The target is a universal stress protein family protein from Pseudomonadota.

Target sequence: MYFKNLLVAVDGSDHAMKALELAVQLEDKFDSNLHILSVYRHYGMFESSHSLVRPRQELAGPDEALRQIAQEIVDMAAKRAEELGATGIKKVVKRGKAARTILEYSKDKGIDCIVMGKRGIGDGGGGLLGSTSNRVATLAHCTCITVK

Starting minibinder sequence: SKEEWELFEKPARTIQETALYTVRQLKKEKDPENIAEYLDLLRGLIKLYETLPRQGGAKPTKKMKQAKKDYKKFKKEAENN

Here is the predicted structure of the unmutated complex.
Amino acid sequence: MYFKNLLVAVDGSDHAMKALELAVQLEDKFDSNLHILSVYRHYGMFESSHSLVRPRQELAGPDEALRQIAQEIVDMAAKRAEELGATGIKKVVKRGKAARTILEYSKDKGIDCIVMGKRGIGDGGGGLLGSTSNRVATLAHCTCITVK
Amino acid sequence: SKEEWELFEKPARTIQETALYTVRQLKKEKDPENIAEYLDLLRGLIKLYETLPRQGGAKPTKKMKQAKKDYKKFKKEAENN
């Protein structure tokens, strides 16, 4: 049976919000568990333990700011999904490379359908699938839907 | 609505603050690898800021306009070195 555990990857783009809207429709039709995931990038200059450029503890530099942005994006997406009628949403924020993290989370949580935008924030122009969506669609263990 | 406006404004403010911080780091960073990472971060923040939904199609703040100018300047400097 498909669409038992849905994942939508969101990054604040219009394509991701369209992907969210589709994911909510699938959740409603199949009574799915909906996971909303945002991934924020890891930057090596902010690596923990012995970072040579370490900000004060109150701000922890841009790594904490990126986590906060990702959390705010997930909160925005979850609020929108609730307005559209979704229930039982799991909000998830992860740090890492976007495609790898999406694939790892999906396998770990038994996601059977990944829904994502055709293009994300970090993708250039050109009308092709974004690098994240293309890699996920190529490597996913499960159904992957890319939304235009 | 007021709730939609508040939901979108908070990430935009956090993004702006992070972009301004990133510009400050670029002004004093000397390591080319770190410069490249800060430029990538700043590019992503500017792009995200420009694509967030905002009430009434709000225009970029003066601070974000300046951050975009600074990004272009630092990017060009890094390419010439």

Nothing here was measured, and all structures and effects on binding are computational predictions.

The first trial makes the substitution Leu41→Met in the binder's second helix, where leucine packs against the target's Tyr43 and Leu66. The variant is predicted to gain affinity and becomes the baseline. Methionine keeps both contacts, reaches target Phe46 and adds a backbone hydrogen bond with target Tyr43. Fuller contact with this hydrophobic patch may account for the gain.

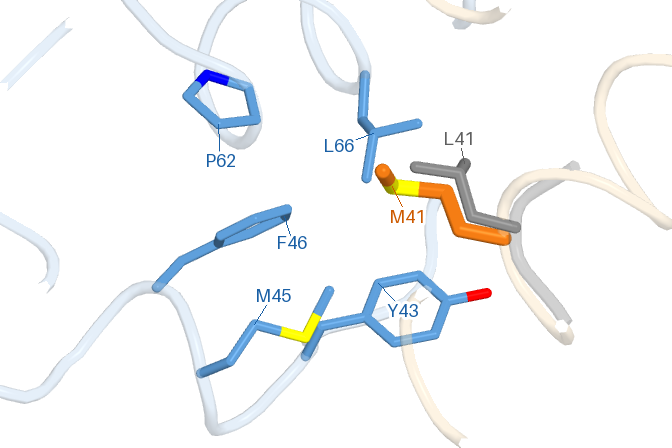
Leu41→Met beside target Tyr43, Phe46 and Leu66, with the old side chain in gray, the new one in orange and target residues in blue. In every panel, a dashed line is a polar contact in that particular model; the text goes by what most predictions agree on, which may be fewer bonds.

Trial 2 tests Leu52→Val at a second-helix position that only grazes target Gly12. Taken on its own, the substitution appears binding-neutral in the model, and the baseline stands. Valine sits more closely against Gly12, but a glycine probably offers too little surface for this to matter.

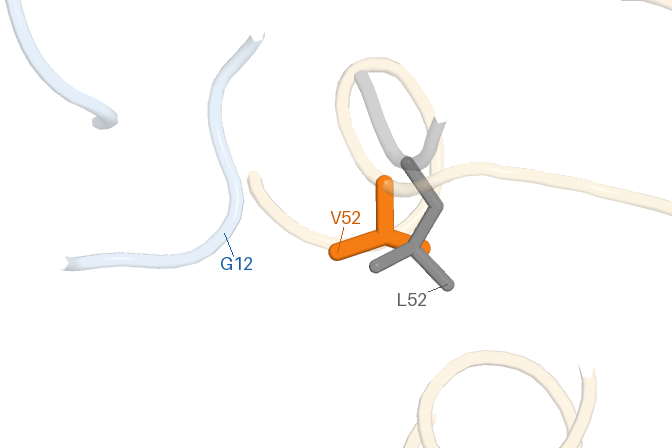
Leu52→Val beside target Gly12.

Trial 3 introduces Ile15→Pro in the first helix, where isoleucine rests on target Ile69. The binder carrying it is predicted to underperform the baseline by a wide margin and is discarded. No reliable binding arrangement emerges. Proline lacks the backbone NH needed for helical hydrogen bonding, so it may distort the helix as well as remove a hydrophobic contact.

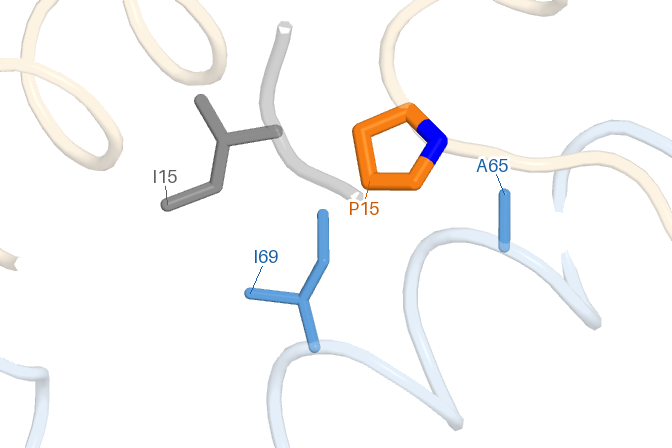
Ile15→Pro with target Ala65 and Ile69.

In trial 4, Glu37→Phe replaces a second-helix glutamate that lies against target Tyr43 and Met45 and hydrogen-bonds to the backbone of Gly44 and Met45. The variant loses much of its predicted affinity and is dropped. The binder shifts, placing phenylalanine against target Tyr43 and Pro62 and binder Phe8 against target Met17. Binder Tyr38 leaves target Met45 and Phe46, and binder Asp40 loses its hydrogen bond to target Tyr43. A bulky ring that cannot hydrogen-bond to the backbone seems unable to hold this end of the interface in place.

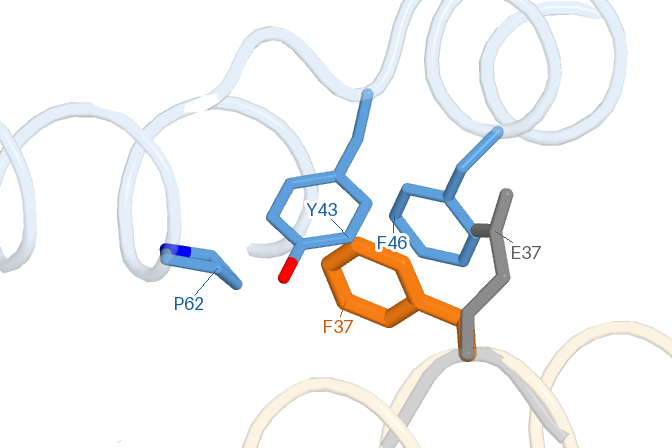
Glu37→Phe with target Tyr43, Phe46 and Pro62, the baseline binder superposed on the variant's pose.

Trial 5 makes Leu48→Glu, where the second-helix leucine contacts target Ile73 and Ile121. By itself, this appears to strongly disfavor binding in the model, so leucine stays. The variant cannot be placed on the target with confidence. A carboxylate between two isoleucines would probably give up its water without finding a polar partner.

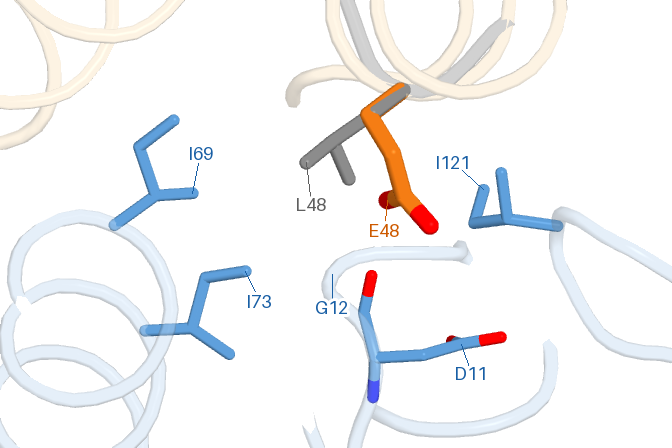
Leu48→Glu with target Asp11, Gly12, Ile69, Ile73 and Ile121, the variant superposed on the baseline's pose.

Trial 6 examines Thr14→Leu. This first-helix threonine touches target Gln68 and Ile69 and hydrogen-bonds to Glu72. The binder with leucine is predicted to match the baseline, which is retained. It still packs against Gln68 and Ile69 but gives up the hydrogen bond, a loss that its extra nonpolar surface may offset.

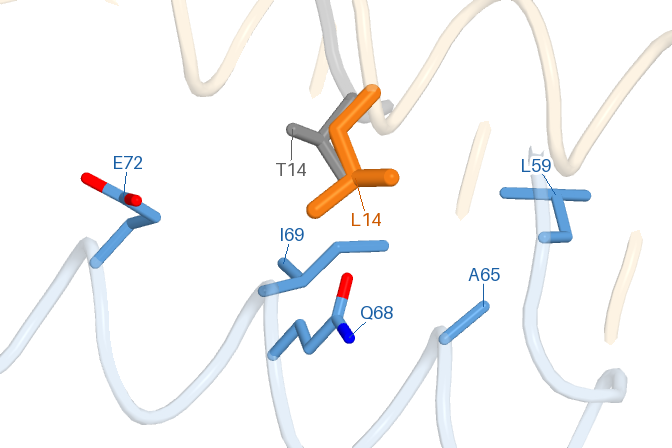
Thr14→Leu with target Gln68, Ile69 and Glu72.

Trial 7 applies Leu45→Ile to a second-helix residue in only light contact with target Leu66 and Ile69. The variant is predicted to lose affinity sharply and is set aside. Isoleucine makes no lasting contact with the target, and the binder moves: its Thr14 parts from target Gln68 and Glu72, and its Glu37 from target Tyr43. Leucine's slight contacts do not explain so large an effect. Branching nearer the backbone may disturb how the binder's helices fit together.

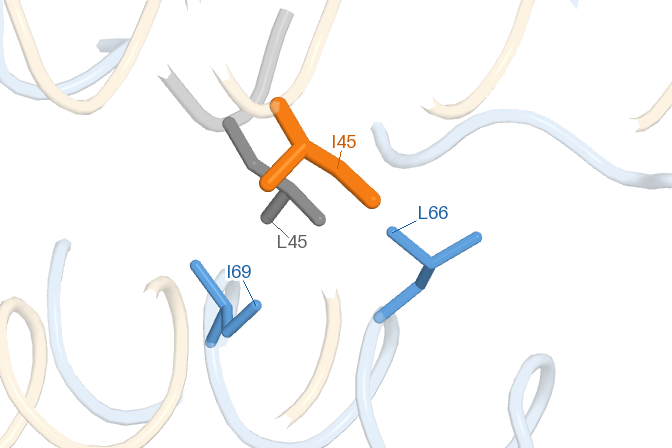
Leu45→Ile with target Leu66 and Ile69.

Trial 8 tests Glu37→Gln, again at the glutamate that contacts target Tyr43 and Met45 and bonds to the backbone of Gly44 and Met45. In isolation, the substitution is computed to be binding-neutral, and it is not adopted. Glutamine preserves the packing and the Gly44 hydrogen bond, though not the one to Met45. Together with the phenylalanine result, this suggests that shape and hydrogen bonding matter more here than charge.

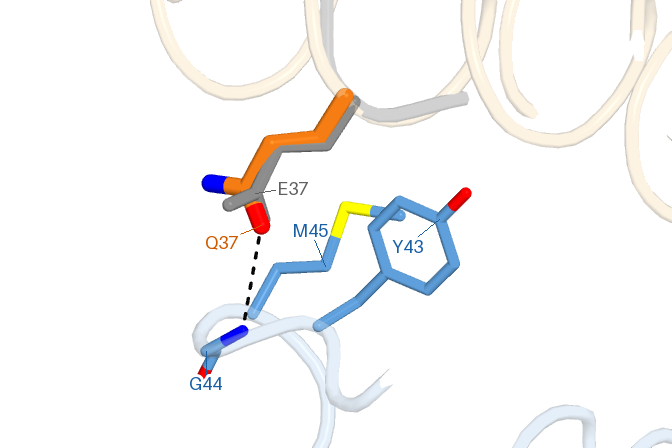
Glu37→Gln with target Tyr43, Gly44 and Met45.

Trial 9 combines Thr14→Arg and Pro53→His. The threonine contacts target Gln68, Ile69 and Glu72, while the second-helix proline brushes target Gly12, Asp14 and Met17. The binder carrying both is predicted to outperform the baseline and replaces it. Arginine packs against all three of threonine's partners, hydrogen-bonds to Gln68 and forms a salt bridge with Glu72. Histidine has no stable target contact, but the neighboring binder residues Arg54 and Gln55 gain a salt bridge and a hydrogen bond, respectively, with target Asp14. Binder Thr18 loses contact with target Ala65. Charge pairing by arginine and a backbone freed of proline could both help, and their contributions cannot be separated.

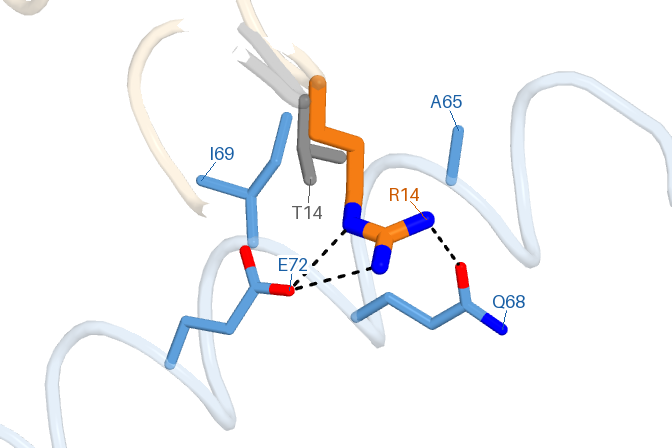
Thr14→Arg with target Ala65, Gln68, Ile69 and Glu72.

In trial 10, Pro11→Leu replaces a first-helix proline lying against target Glu72 and Met76. The variant gains predicted affinity and is carried forward. Leucine keeps those contacts and extends to target Ile69 and Ile73. Binder Glu3 also forms a salt bridge with target Lys79, while binder Leu48 loses contact with Ile73. The larger side chain probably covers this hydrophobic surface better, and removing proline may steady the helix.

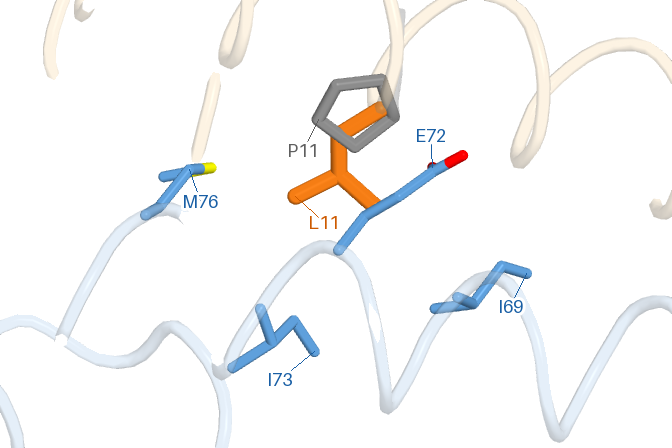
Pro11→Leu with target Ile69, Glu72, Ile73 and Met76.

Trial 11 makes Glu4→Ala near the start of the first helix, where glutamate lies close to the like-charged target Glu83. Alone, it appears to leave predicted binding unchanged, and the baseline is kept. Alanine makes only glancing contact with Glu83. Any repulsion it relieves is probably weak at the edge of the interface.

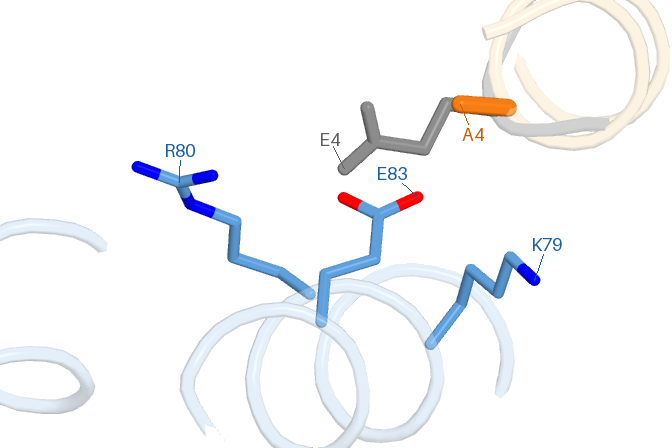
Glu4→Ala with target Lys79, Arg80 and Glu83.

Trial 12 introduces Gly56→Phe at the end of the second helix, where glycine has no consistent target contact. This binder is predicted to bind better than the baseline and takes its place. The ring settles on target Met76, which binder Phe8 no longer touches. Binder Glu4 gains a salt bridge with target Arg80, binder Leu7 reaches target Asp75, and binder Glu3 moves near the like-charged target Glu83. Aromatic rings pack well against methionine, which may explain the gain along with the adjustments in the first helix.

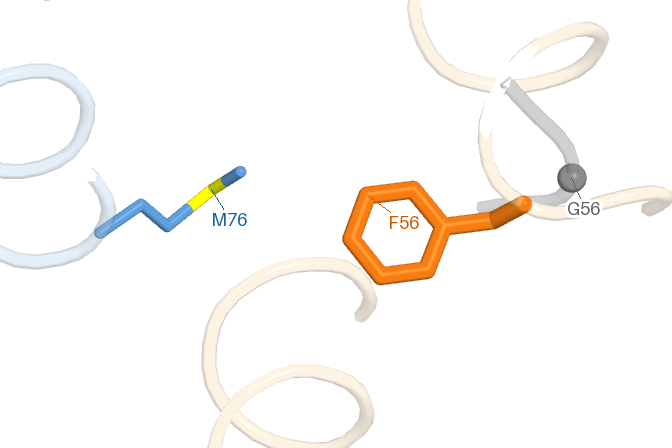
Gly56→Phe beside target Met76.

Trial 13 tests Met41→Ile, where methionine contacts target Tyr43, Phe46 and Leu66. The variant is expected to keep its affinity, and methionine remains. Isoleucine meets the same three residues, suggesting that the patch accepts more than one aliphatic shape.

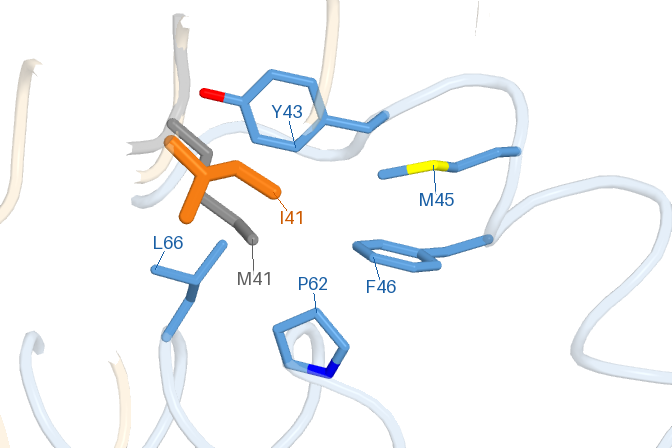
Met41→Ile with target Tyr43, Phe46 and Leu66.

In trial 14, Glu3→Asp shortens a first-helix side chain that packs and forms a salt bridge with target Lys79, close to target Glu83. On its own, the substitution appears neutral for modelled binding and is not kept. Aspartate retains both interactions with Lys79 and no longer approaches Glu83, so side-chain length seems to matter little.

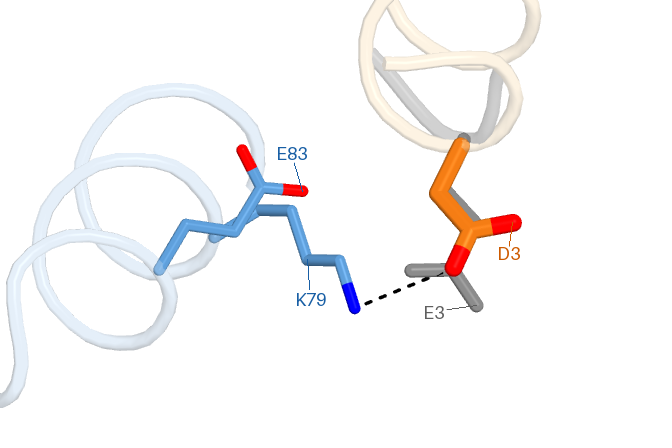
Glu3→Asp with target Lys79 and Glu83.

Trial 15 pairs Lys10→Glu with Asp40→Phe. The first-helix lysine rests against target Glu72. The second-helix aspartate forms a salt bridge with target Arg41 and both packs against and hydrogen-bonds to target Tyr43. The binder carrying the pair is predicted to fall far below the baseline and is rejected. Its position on the target is uncertain. Glutamate would bring a like charge next to Glu72, and phenylalanine cannot replace aspartate's polar bonds, so either or both could be responsible.

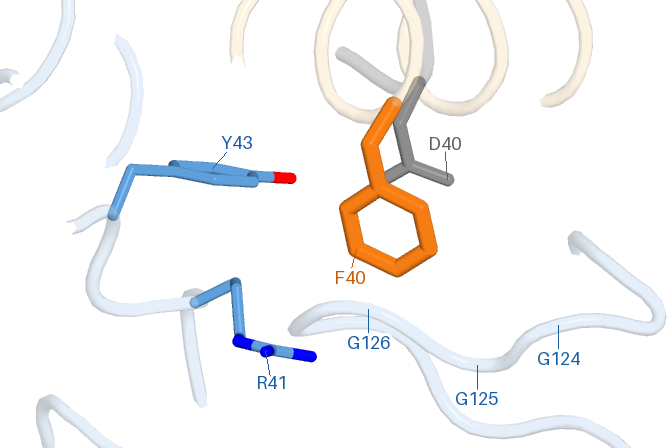
Asp40→Phe with target Arg41, Tyr43 and Gly124 to Gly126.

Trial 16 makes Tyr38→Leu and Arg43→Tyr in the second helix, where tyrosine contacts target Met45 and arginine skims target Gly122. The double variant keeps its predicted affinity, and neither substitution is adopted. Leucine packs against target Met45 and Phe46, while the binder's new Tyr43 likewise only skims Gly122. Position 38 may simply need nonpolar bulk, although offsetting effects cannot be excluded.

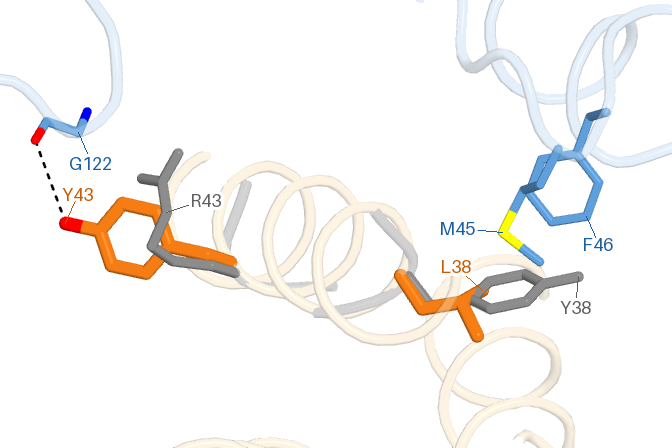
Tyr38→Leu and Arg43→Tyr with target Met45, Phe46 and Gly122.

Trial 17 tests Glu3→Ala, removing the carboxylate that pairs with target Lys79 and lies near target Glu83. Taken alone, it is predicted to be binding-neutral, and the baseline holds. Alanine still touches Lys79, and binder Glu4 now packs against target Arg80. Since glutamate, aspartate and alanine fare alike, this peripheral salt bridge probably contributes little overall.

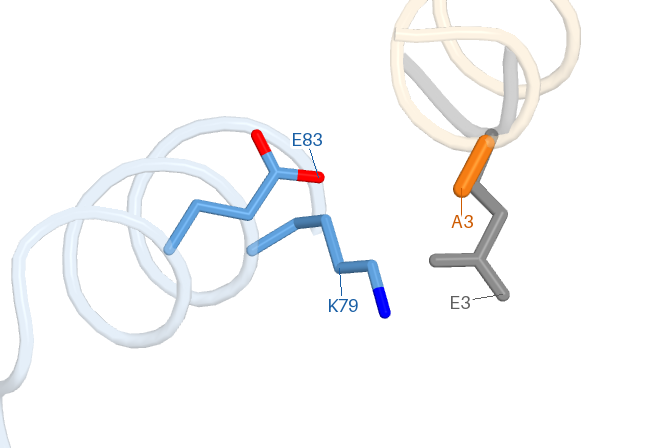
Glu3→Ala with target Lys79 and Glu83.

Trial 18 combines Leu20→Ile and Met41→Leu. The first-helix leucine has no persistent target contact, while methionine lies against target Tyr43, Phe46 and Leu66. The binder carrying both is predicted to match the baseline, which is unchanged. Ile20 also stays clear of the target, and binder Thr18 loses a contact with target Ala65. Leu41 now reaches all three of methionine's partners, including Phe46, which it missed in the starting design. Covering the patch may therefore matter more than methionine itself, although the accompanying substitution limits this comparison.

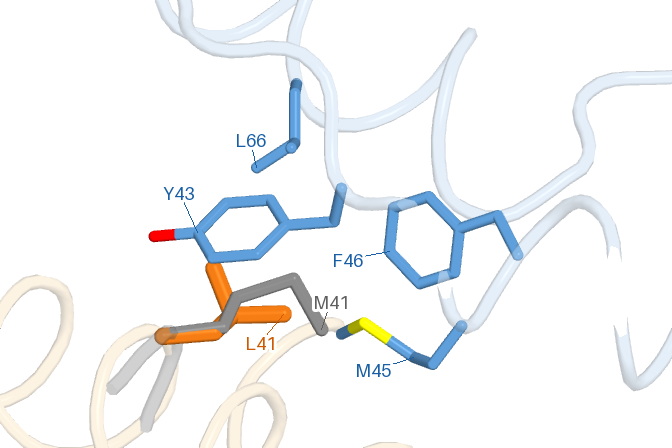
Met41→Leu with target Tyr43, Met45, Phe46 and Leu66.

The best design overall is the baseline from trial 12, which carries Pro11→Leu, Thr14→Arg, Leu41→Met, Pro53→His and Gly56→Phe. It is predicted to bind far better than the starting design, and its interface is modelled with confidence.

Final sequence: SKEEWELFEKLARRIQETALYTVRQLKKEKDPENIAEYLDMLRGLIKLYETLHRQFGAKPTKKMKQAKKDYKKFKKEAENN

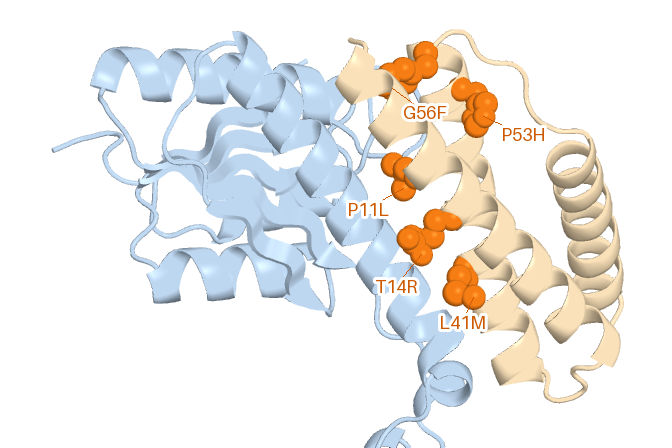
The final complex, with the target in pale blue, the binder in pale orange and side chains that differ from the start as orange spheres.

The predictions favor a binder that covers the target's hydrophobic surface with both helices. Leucine at binder position 11 and isoleucine at 15 suit the stretch formed by target Ile69, Ile73 and Met76, with phenylalanine at 56 also on Met76. Leucine at 48 suits target Ile73 and Ile121, and an aliphatic side chain at 41 suits target Tyr43, Phe46 and Leu66.

Around these contacts, the predictions favor glutamate or glutamine at binder position 37, where it can hydrogen-bond to the backbone of target Gly44. The best design also pairs its Arg14 with target Glu72, Asp40 with target Arg41, and Arg54 and Gln55 with target Asp14, although no trial isolates the value of these pairings. Binder positions 3, 4 and 52 tolerate the substitutions tried.

The predictions disfavor proline at binder positions 11 and 15, a negative charge at 48, an aromatic ring at 37, isoleucine in place of leucine at 45, and the combination of glutamate at 10 with phenylalanine at 40.